The target is a winged helix-turn-helix domain-containing protein from Halieaceae, and the sequence used here may be just one domain of it. The site spans helices, strands and loops, with several positively charged side chains around a tyrosine.

Target sequence: MVRFRIGTVDFFPEAYEVRVAGKPERMQPQVRNVLLCLVRNRGEVVSRETLMKEAWNGRYATDECLTRCIYLLRKQLRDNGLLETVPRIGYCLHNQGHADAPAPPVPPPFTQDPGKRERQPPGSSWFC

The starting design, a 78-residue minibinder: QSYLTTEEALEDLYEMFEDMLDNYPEFSDRYEEILKRLREKLKENPELIEAYKNAEDDDEVFEAAKSFFDKVLELFKQ

Modelled complex:
Amino acid sequence: MVRFRIGTVDFFPEAYEVRVAGKPERMQPQVRNVLLCLVRNRGEVVSRETLMKEAWNGRYATDECLTRCIYLLRKQLRDNGLLETVPRIGYCLHNQGHADAPAPPVPPPFTQDPGKRERQPPGSSWFC
Amino acid sequence: QSYLTTEEALEDLYEMFEDMLDNYPEFSDRYEEILKRLREKLKENPELIEAYKNAEDDDEVFEAAKSFFDKVLELFKQ
């Protein structure tokens, strides 16, 4: 069974569960889908649009639906601080042990290149 | 059993309000003003704080917080 470690919480996407100290907690499907999307993009900001599209399988969802899922998800992750709101952009699930341990290679080898599709320097002044 | 303090409940509610407000970019110039009003109104209505601290159903807490947020936000809509 696939397992992802998020701080002290283990996420089992196939079982629709997280486990805290070995105790299972069921996840609502939308909350599970949001977490799975964040885990697959761990360490990177995922836009609100992408999260809503992925978690609702292309069906329409309001921004409130996503905000609700994020709240519920934070509770199931025991408010461990790894799930960050990036204002006006989206959300980021940080890697395990951000200060003490660098992000480990996360999930089973999806073998994705994070693919900077292209270097578009015109935006560099955009960051500063 | 872990018990939330009032301060912990307030911090969680404030974070939730910030996330909700982030869905309204048209209010970005008034962000601090709206948050200040939300905090003020929350202190006047401790029922939400108690509901948060005693909740067994996080969905019900979210709905109560959203309803509260929407009511306060209406003061800023035109």
């Amino acid at each position: 069974m696939v397992r992802f470690r998020i701080g002290t919480v283990d996420f089992f996407p196939e079982a629709y569960e997280v486990r805290v100290a070995g105790k299972p907690e069921r996840m609502q499907p939308q909350v599970r889908n949001v977490l799975l999307c964040l885990v697959r993009n761990r360490g990177e900001v995922v836009s609100r649009e992408t999260l809503m599209k992925e978690a609702w399988n292309g069906r329409y969802a309001t921004d409130e639906c996503l905000t609700r899922c994020i709240y519920l998800l934070r509770k199931q992750l025991r408010d461990n601080g790894l799930l960050e709101t990036v204002p006006r952009i989206g959300y980021c699930l940080h890697n395990q042990g951000h200060a003490d341990a660098p992000a480990p290679p996360v999930p089973p080898p999806f073998t994705q290149d994070p693919g900077k599709r292209e270097r578009q320097p015109p935006g560099s002044s955009w960051f500063c | 059993q872990s018990y939330l303090t009032t301060e912990e409940a307030l911090e969680d509610l404030y974070e939730m309000f910030e996330d909700m407000l982030d869905n309204y970019p048209e209010f970005s110039d008034r962000y601090e003003e709206i948050l200040k009003r939300l905090r003020e109104k929350l202190k006047e209505n401790p029922e939400l704080i108690e509901a948060y601290k005693n909740a067994e159903d996080d969905d019900e807490v979210f709905e109560a917080a959203k309803s509260f947020f929407d009511k306060v936000l209406e003061l800023f809509k035109q």

The binder meets this site mainly through helices 1 and 4. Each variant is compared with the parent, meaning the best design so far. All structures and binding effects here, however believable, are computed rather than measured.

## Variant 1: positions 15 and 62

Changing the binder's Glu15 to Leu and Phe62 to Gln sends computed binding far down. In the parent, Glu15 on helix 1 forms a salt bridge with target Arg74, while Phe62 on helix 4 lies against target Glu64, Thr67, Arg68 and Tyr71. The variant has no reliable placement on the target. Losing either the charge or the ring could be responsible.

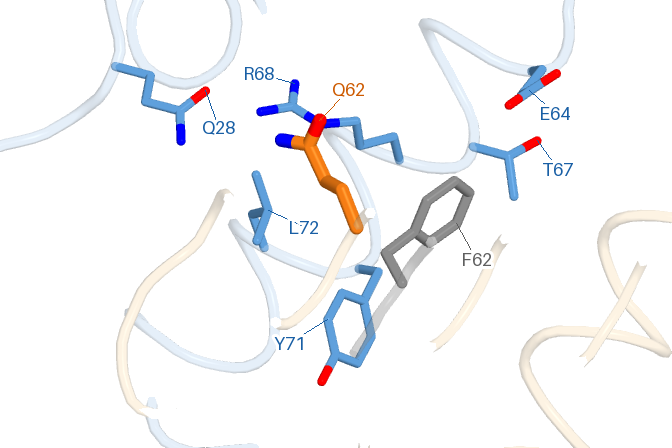
Phe62 to Gln, overlaid on the parent complex near target Thr67, Arg68 and Tyr71, with the old side chain gray, the new one orange and target residues blue. Here and below, any dashes link polar atoms that lie close in one sampled model; the text counts only contacts that most of the models share.

## Variant 2: position 12

With Asp12 to Glu, the binder is predicted to bind worse. Asp12, on helix 1, pairs with target Lys75 close to the like-charged target Asp79. Glutamate keeps the charge and adds a carbon, which might disturb that balance, but the modelled complex is too uncertain to show a cause.

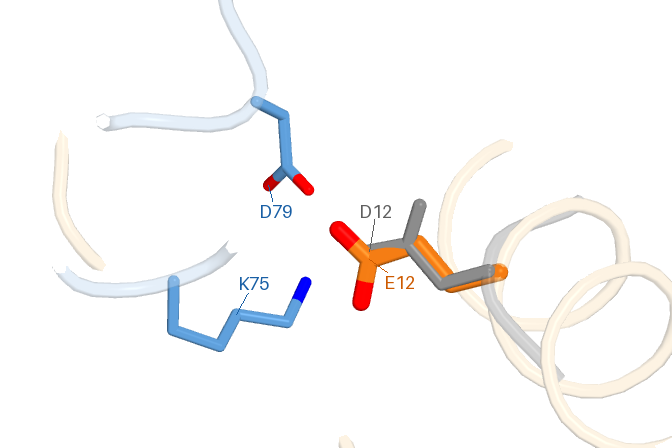
Asp12 to Glu, overlaid on the parent complex beside target Lys75 and Asp79.

## Variant 3: positions 23 and 59

Asn23 to Trp with Asp59 to Gln ranks lower than the parent. On helix 1, Asn23 hydrogen bonds to target Arg48 and Thr67 and touches Asp63. On helix 4, Asp59 forms a salt bridge with target Arg68. No dependable binding position emerges. Tryptophan may crowd a polar spot, and glutamine gives up the charge attraction.

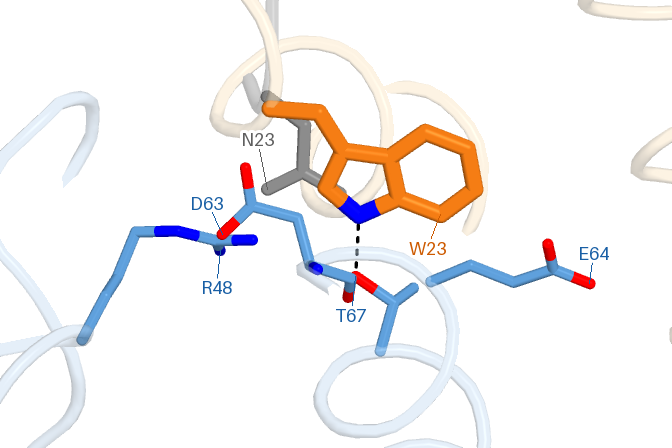
Asn23 to Trp among target Arg48, Asp63, Glu64 and Thr67.

## Variant 4: positions 19 and 62

The binder carrying Asp19 to Trp and Phe62 to Asn scores far below the parent. Asp19, on helix 1, makes a salt bridge to target Arg74 and a hydrogen bond to target Thr85. The variant trades this acid for a bulky ring and the ring at 62 for a small amide. Either could explain why it finds no clear fit.

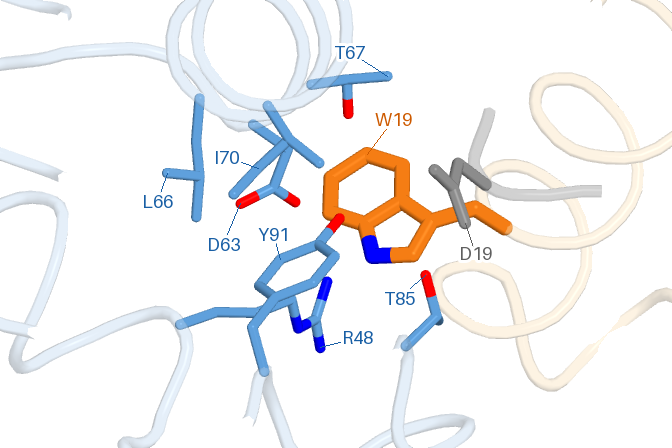
Asp19 to Trp, overlaid on the parent complex near target Ile70, Thr85 and Tyr91.

## Variant 5: position 22

Asp22 to Glu, on binder helix 1, is predicted to bind better. Both acids rest against target Pro87 and hydrogen bond to the backbone of target Arg88, although glutamate gives up the packing against Arg88. Its extra reach may ease the hydrogen bond's geometry, but the contacts alone do not explain the gain. This becomes the parent.

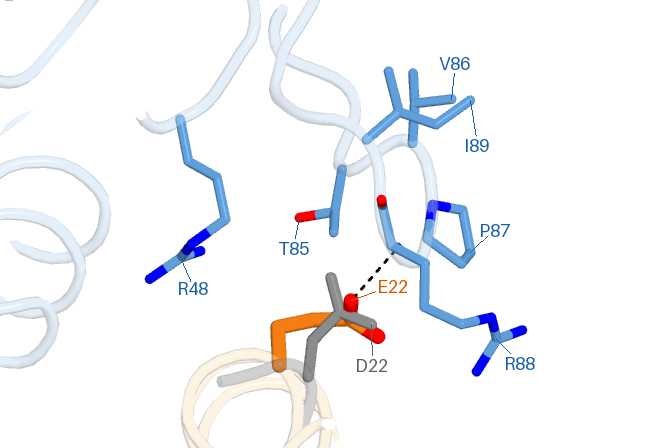
Asp22 to Glu beside target Thr85, Pro87 and Arg88.

## Variant 6: positions 22 and 62

Computed binding goes down when the binder takes both replacements, Glu22 to Ala and Phe62 to Trp. Alanine's side chain cannot hydrogen bond to the target's Arg88 backbone. Tryptophan stays aromatic but may be too large for phenylalanine's place on the target helix. The new contacts are uncertain, and the effects cannot be separated.

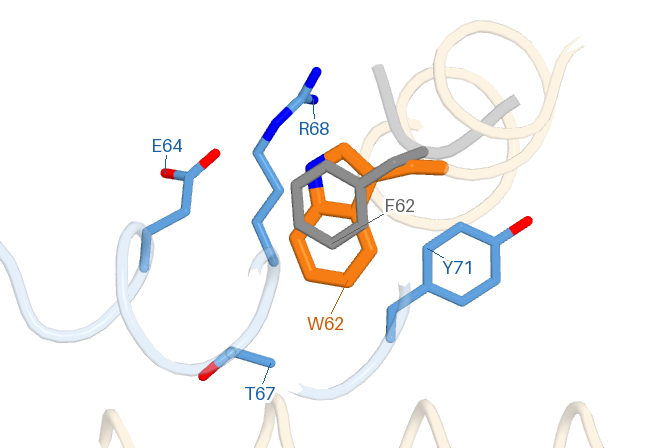
Phe62 to Trp with target Glu64, Thr67, Arg68 and Tyr71.

## Variant 7: positions 31 and 62

Tyr31 to Asp plus Phe62 to Ile ranks far lower. Tyr31, on binder helix 2, only grazes target Arg88, whereas Phe62 is central to the interface. The variant cannot be placed with confidence. Branched isoleucine may be a poor substitute for a flat ring, though aspartate could also unsettle helix 2.

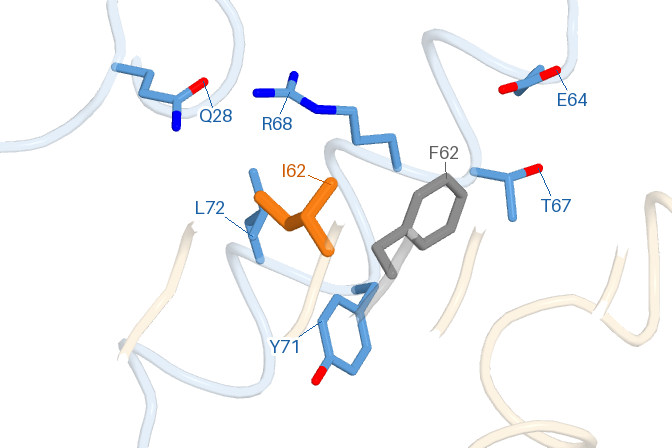
Phe62 to Ile, overlaid on the parent complex near target Thr67, Arg68 and Tyr71.

## Variant 8: positions 23 and 59

With Asn23 to Gln and Asp59 to Arg, the design is predicted to bind far worse. In the current parent, Asp59 pairs with target Arg68, hydrogen bonds to target Gln28 and touches target Leu72. Arginine would probably repel Arg68, and glutamine may overshoot the hydrogen bonds of binder Asn23. There is no trustworthy complex to check either idea against.

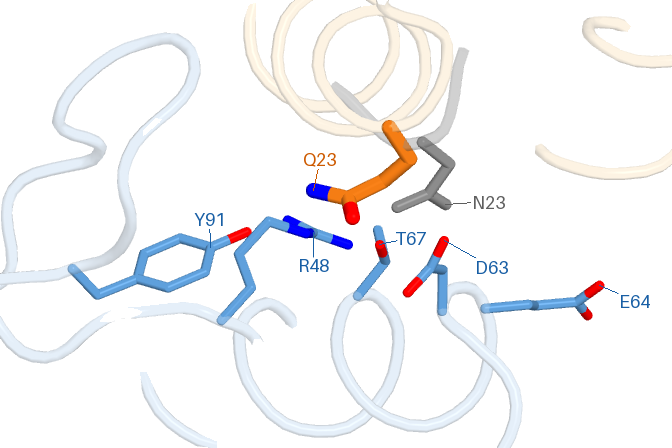
Asn23 to Gln, overlaid on the parent complex near target Arg48, Asp63 and Thr67.

## Variant 9: position 58

Asp58 to Ser leaves computed binding about the same. On binder helix 4, the aspartate leans on target Lys75, while the serine touches target Tyr71 instead. An acid appears dispensable here, and the parent is kept.

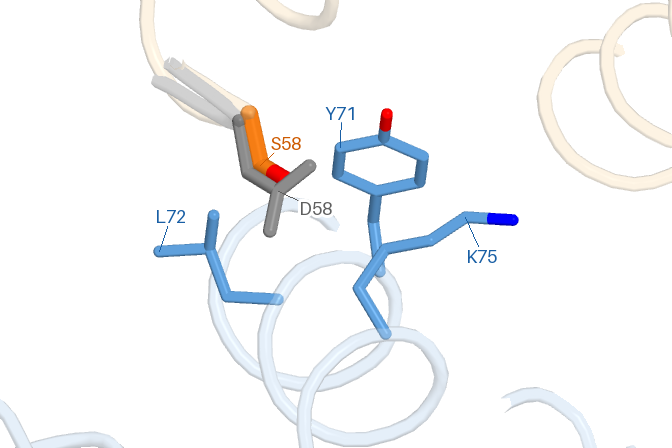
Asp58 to Ser, with the parent overlaid on the new complex, near target Tyr71, Leu72 and Lys75.

## Variant 10: position 59

The single replacement Asp59 to Val scores far below the parent. Valine can supply neither the salt bridge to target Arg68 nor the hydrogen bond to target Gln28, and the binder's placement becomes uncertain. With nothing else changed, this is direct evidence that the predictions depend on Asp59, probably through its charge.

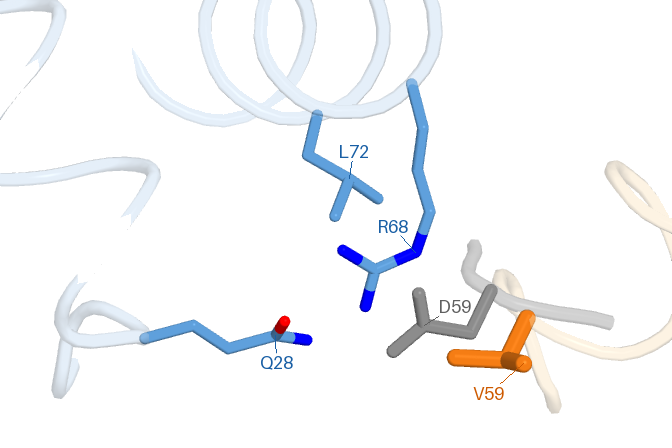
Asp59 to Val, overlaid on the parent complex beside target Gln28, Arg68 and Leu72.

## Variant 11: positions 22 and 23

Glu22 to Thr together with Asn23 to Ser ranks lower. Both binder side chains stay polar but get shorter, so they may fall short of their hydrogen bond partners on the target: the Arg88 backbone for position 22, and Arg48 and Thr67 for position 23. No convincing bound arrangement appears.

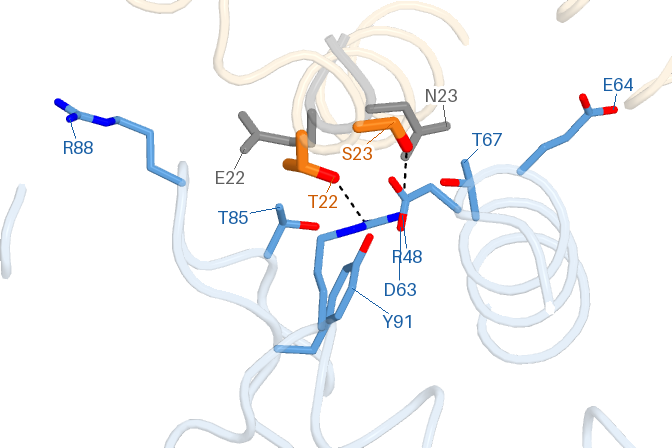
Glu22 to Thr and Asn23 to Ser with target Arg48, Thr67 and Arg88.

## Variant 12: positions 12 and 22

After Asp12 to Asn and Glu22 to Leu, computed binding goes down. Binder Leu22 nestles against target Thr85, Pro87, Arg88, Gly90 and Tyr91, and its backbone hydrogen bonds to target Arg48. However, the bond to the Arg88 backbone disappears, binder Asn12 loses the salt bridge to target Lys75, and binder Asp59 lets go of target Gln28. The added packing apparently cannot repay these polar losses.

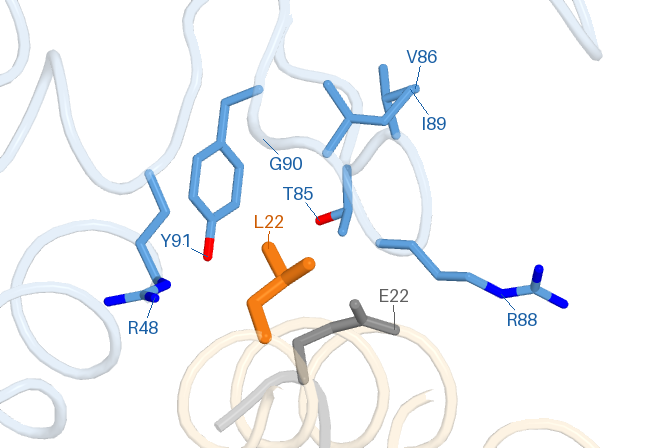
Glu22 to Leu among target Arg48, Thr85, Arg88 and Tyr91.

## Variant 13: positions 14 and 15

Tyr14 to His with Glu15 to Gln scores above the parent. Position 14 on binder helix 1 makes no lasting target contact before or after. Glu15 has none in this parent either, but Gln15 settles against target Arg74, and binder Glu22 gains contact with target Thr85. That suggests a role for glutamine without isolating it. Both replacements carry forward.

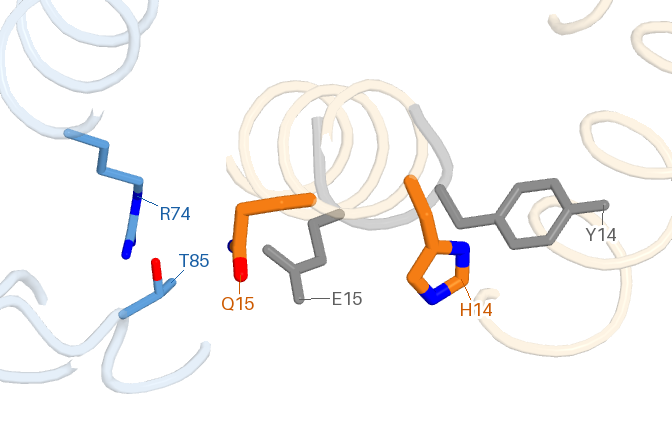
Tyr14 to His and Glu15 to Gln with target Arg74 and Thr85.

## Variant 14: position 22

Glu22 to Tyr is predicted to bind far worse. Tyrosine still touches target Thr85 and Pro87 but loses the hydrogen bond to the Arg88 backbone. The binder also shifts, separating its Asp12 from target Lys75 and its Phe62 from target Glu64. Accommodating the ring seems to cost contacts across the interface.

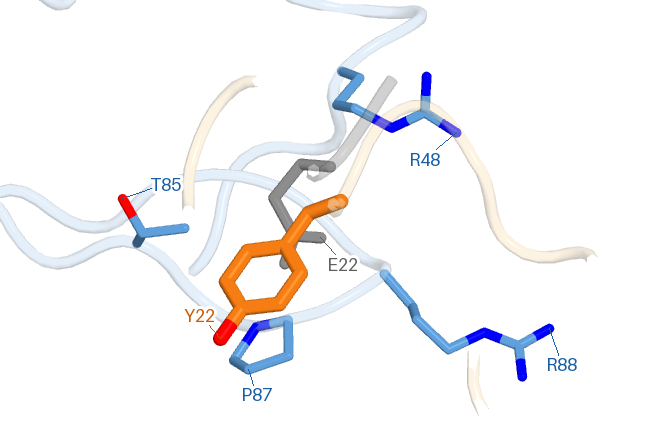
Glu22 to Tyr beside target Thr85, Pro87 and Arg88.

## Variant 15: positions 23 and 62

Combining Asn23 to Gln with Phe62 to Glu ranks far lower, with no well-defined complex. Glutamate removes the binder's ring and would bring a negative charge near target Glu64. Glutamine may contribute too, since it also appears in variant 8.

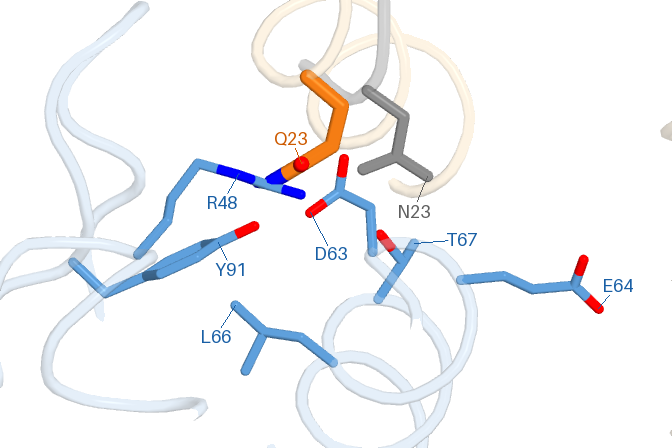
Asn23 to Gln, overlaid on the parent complex near target Arg48, Asp63 and Thr67.

## Variant 16: positions 22 and 28

Glu22 to Tyr paired with Ser28 to Asp scores far below the parent. In a binder loop, Ser28 only brushes target Arg88, whereas Asp28 forms a salt bridge with it. Binder Asp58 gains one with target Lys75. Yet Tyr22 again lacks the backbone hydrogen bond, binder Asp12 and Tyr52 lose their bonds to Lys75, and binder Asp59 loses target Gln28. The new charge pairs do not rescue the tyrosine design.

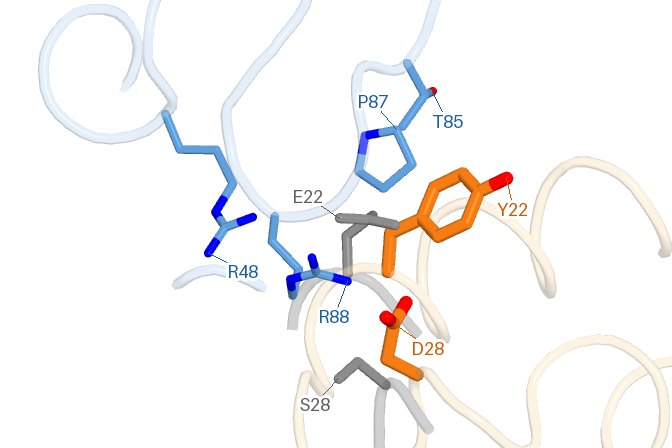
Glu22 to Tyr and Ser28 to Asp with target Thr85, Pro87 and Arg88.

## Variant 17: positions 12 and 58

With Asp12 to Glu and Asp58 to Gln, computed binding goes up. The parent's Asp58 touches target Tyr71 and Leu72, while Gln58 hydrogen bonds to Tyr71 and lies against both it and target Lys75. Binder Glu12 keeps the Lys75 salt bridge and now touches target Asp79. Elsewhere, binder Gln15 bonds to target Thr85, and binder Glu63 pairs with target Arg68.

Because Glu12 alone ranks lower in variant 2, Gln58 is a tempting explanation, but the parent has changed since then. Both replacements are kept.

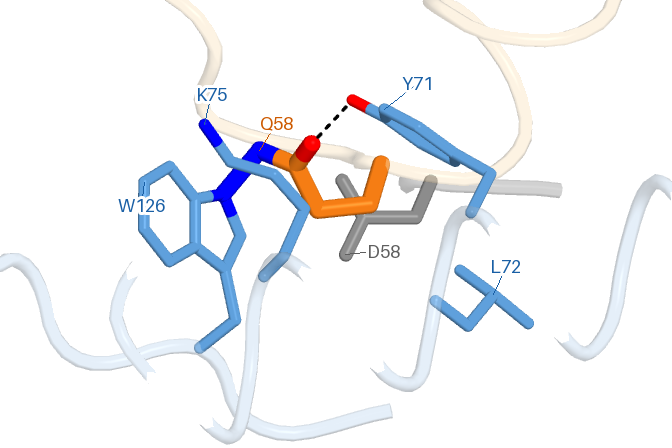
Asp58 to Gln near target Tyr71, Leu72 and Lys75.

## Variant 18: positions 1 and 28

Gln1 to Asn with Ser28 to Asp ranks higher. At the binder's N-terminus, Gln1 has no persistent target contact, while Asn1 hydrogen bonds to target Lys75. Asp28 rests against target Arg88, this time without a salt bridge. Binder Glu18 and Tyr31 gain contact with target Thr85 and Pro87 respectively, although binder Asp59 loses its bond to target Gln28. Either replacement could drive the gain, and both stay.

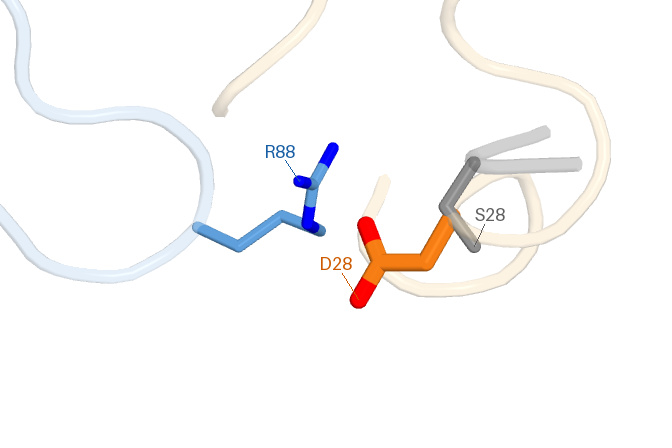
Ser28 to Asp beside target Arg88.

## What this target wants

Variant 18 is the best design overall. It is predicted to bind far better than the start, with a confidently modelled interface.

Final sequence: NSYLTTEEALEELHQMFEDMLENYPEFDDRYEEILKRLREKLKENPELIEAYKNAEDQDEVFEAAKSFFDKVLELFKQ

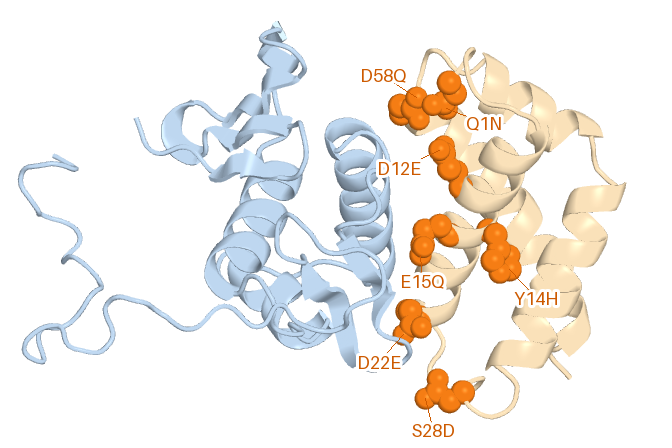
The final complex, with the target pale blue, the binder pale orange and side chains that differ from the start as orange spheres.

On binder helix 4, the predictions favor phenylalanine at 62, lying against the target helix, and aspartate at 59, facing target Arg68. Every variant that replaces either ranks lower, although Phe62 is never changed alone. Position 58 is more tolerant, and glutamine there joins binder Met16 and Tyr52 around target Tyr71.

On helix 1, they favor polar side chains of suitable length: an acid at 12 for target Lys75, aspartate at 19 for target Arg74, Thr85 and Tyr91, glutamate at 22 for the target's Arg88 backbone, and asparagine at 23 for target Arg48 and Thr67. Of these, Glu22 has the most direct support. Binder Asn1, Gln15 and Asp28 add contacts around this core, though each arrives with another replacement.

The predictions argue against tyrosine at 22 and valine at 59 and, less directly, against tryptophan at 19 or 23 and a positive charge facing target Arg68. They favor keeping the central phenylalanine, salt bridges and hydrogen bonds, then refining the fit with modest polar replacements.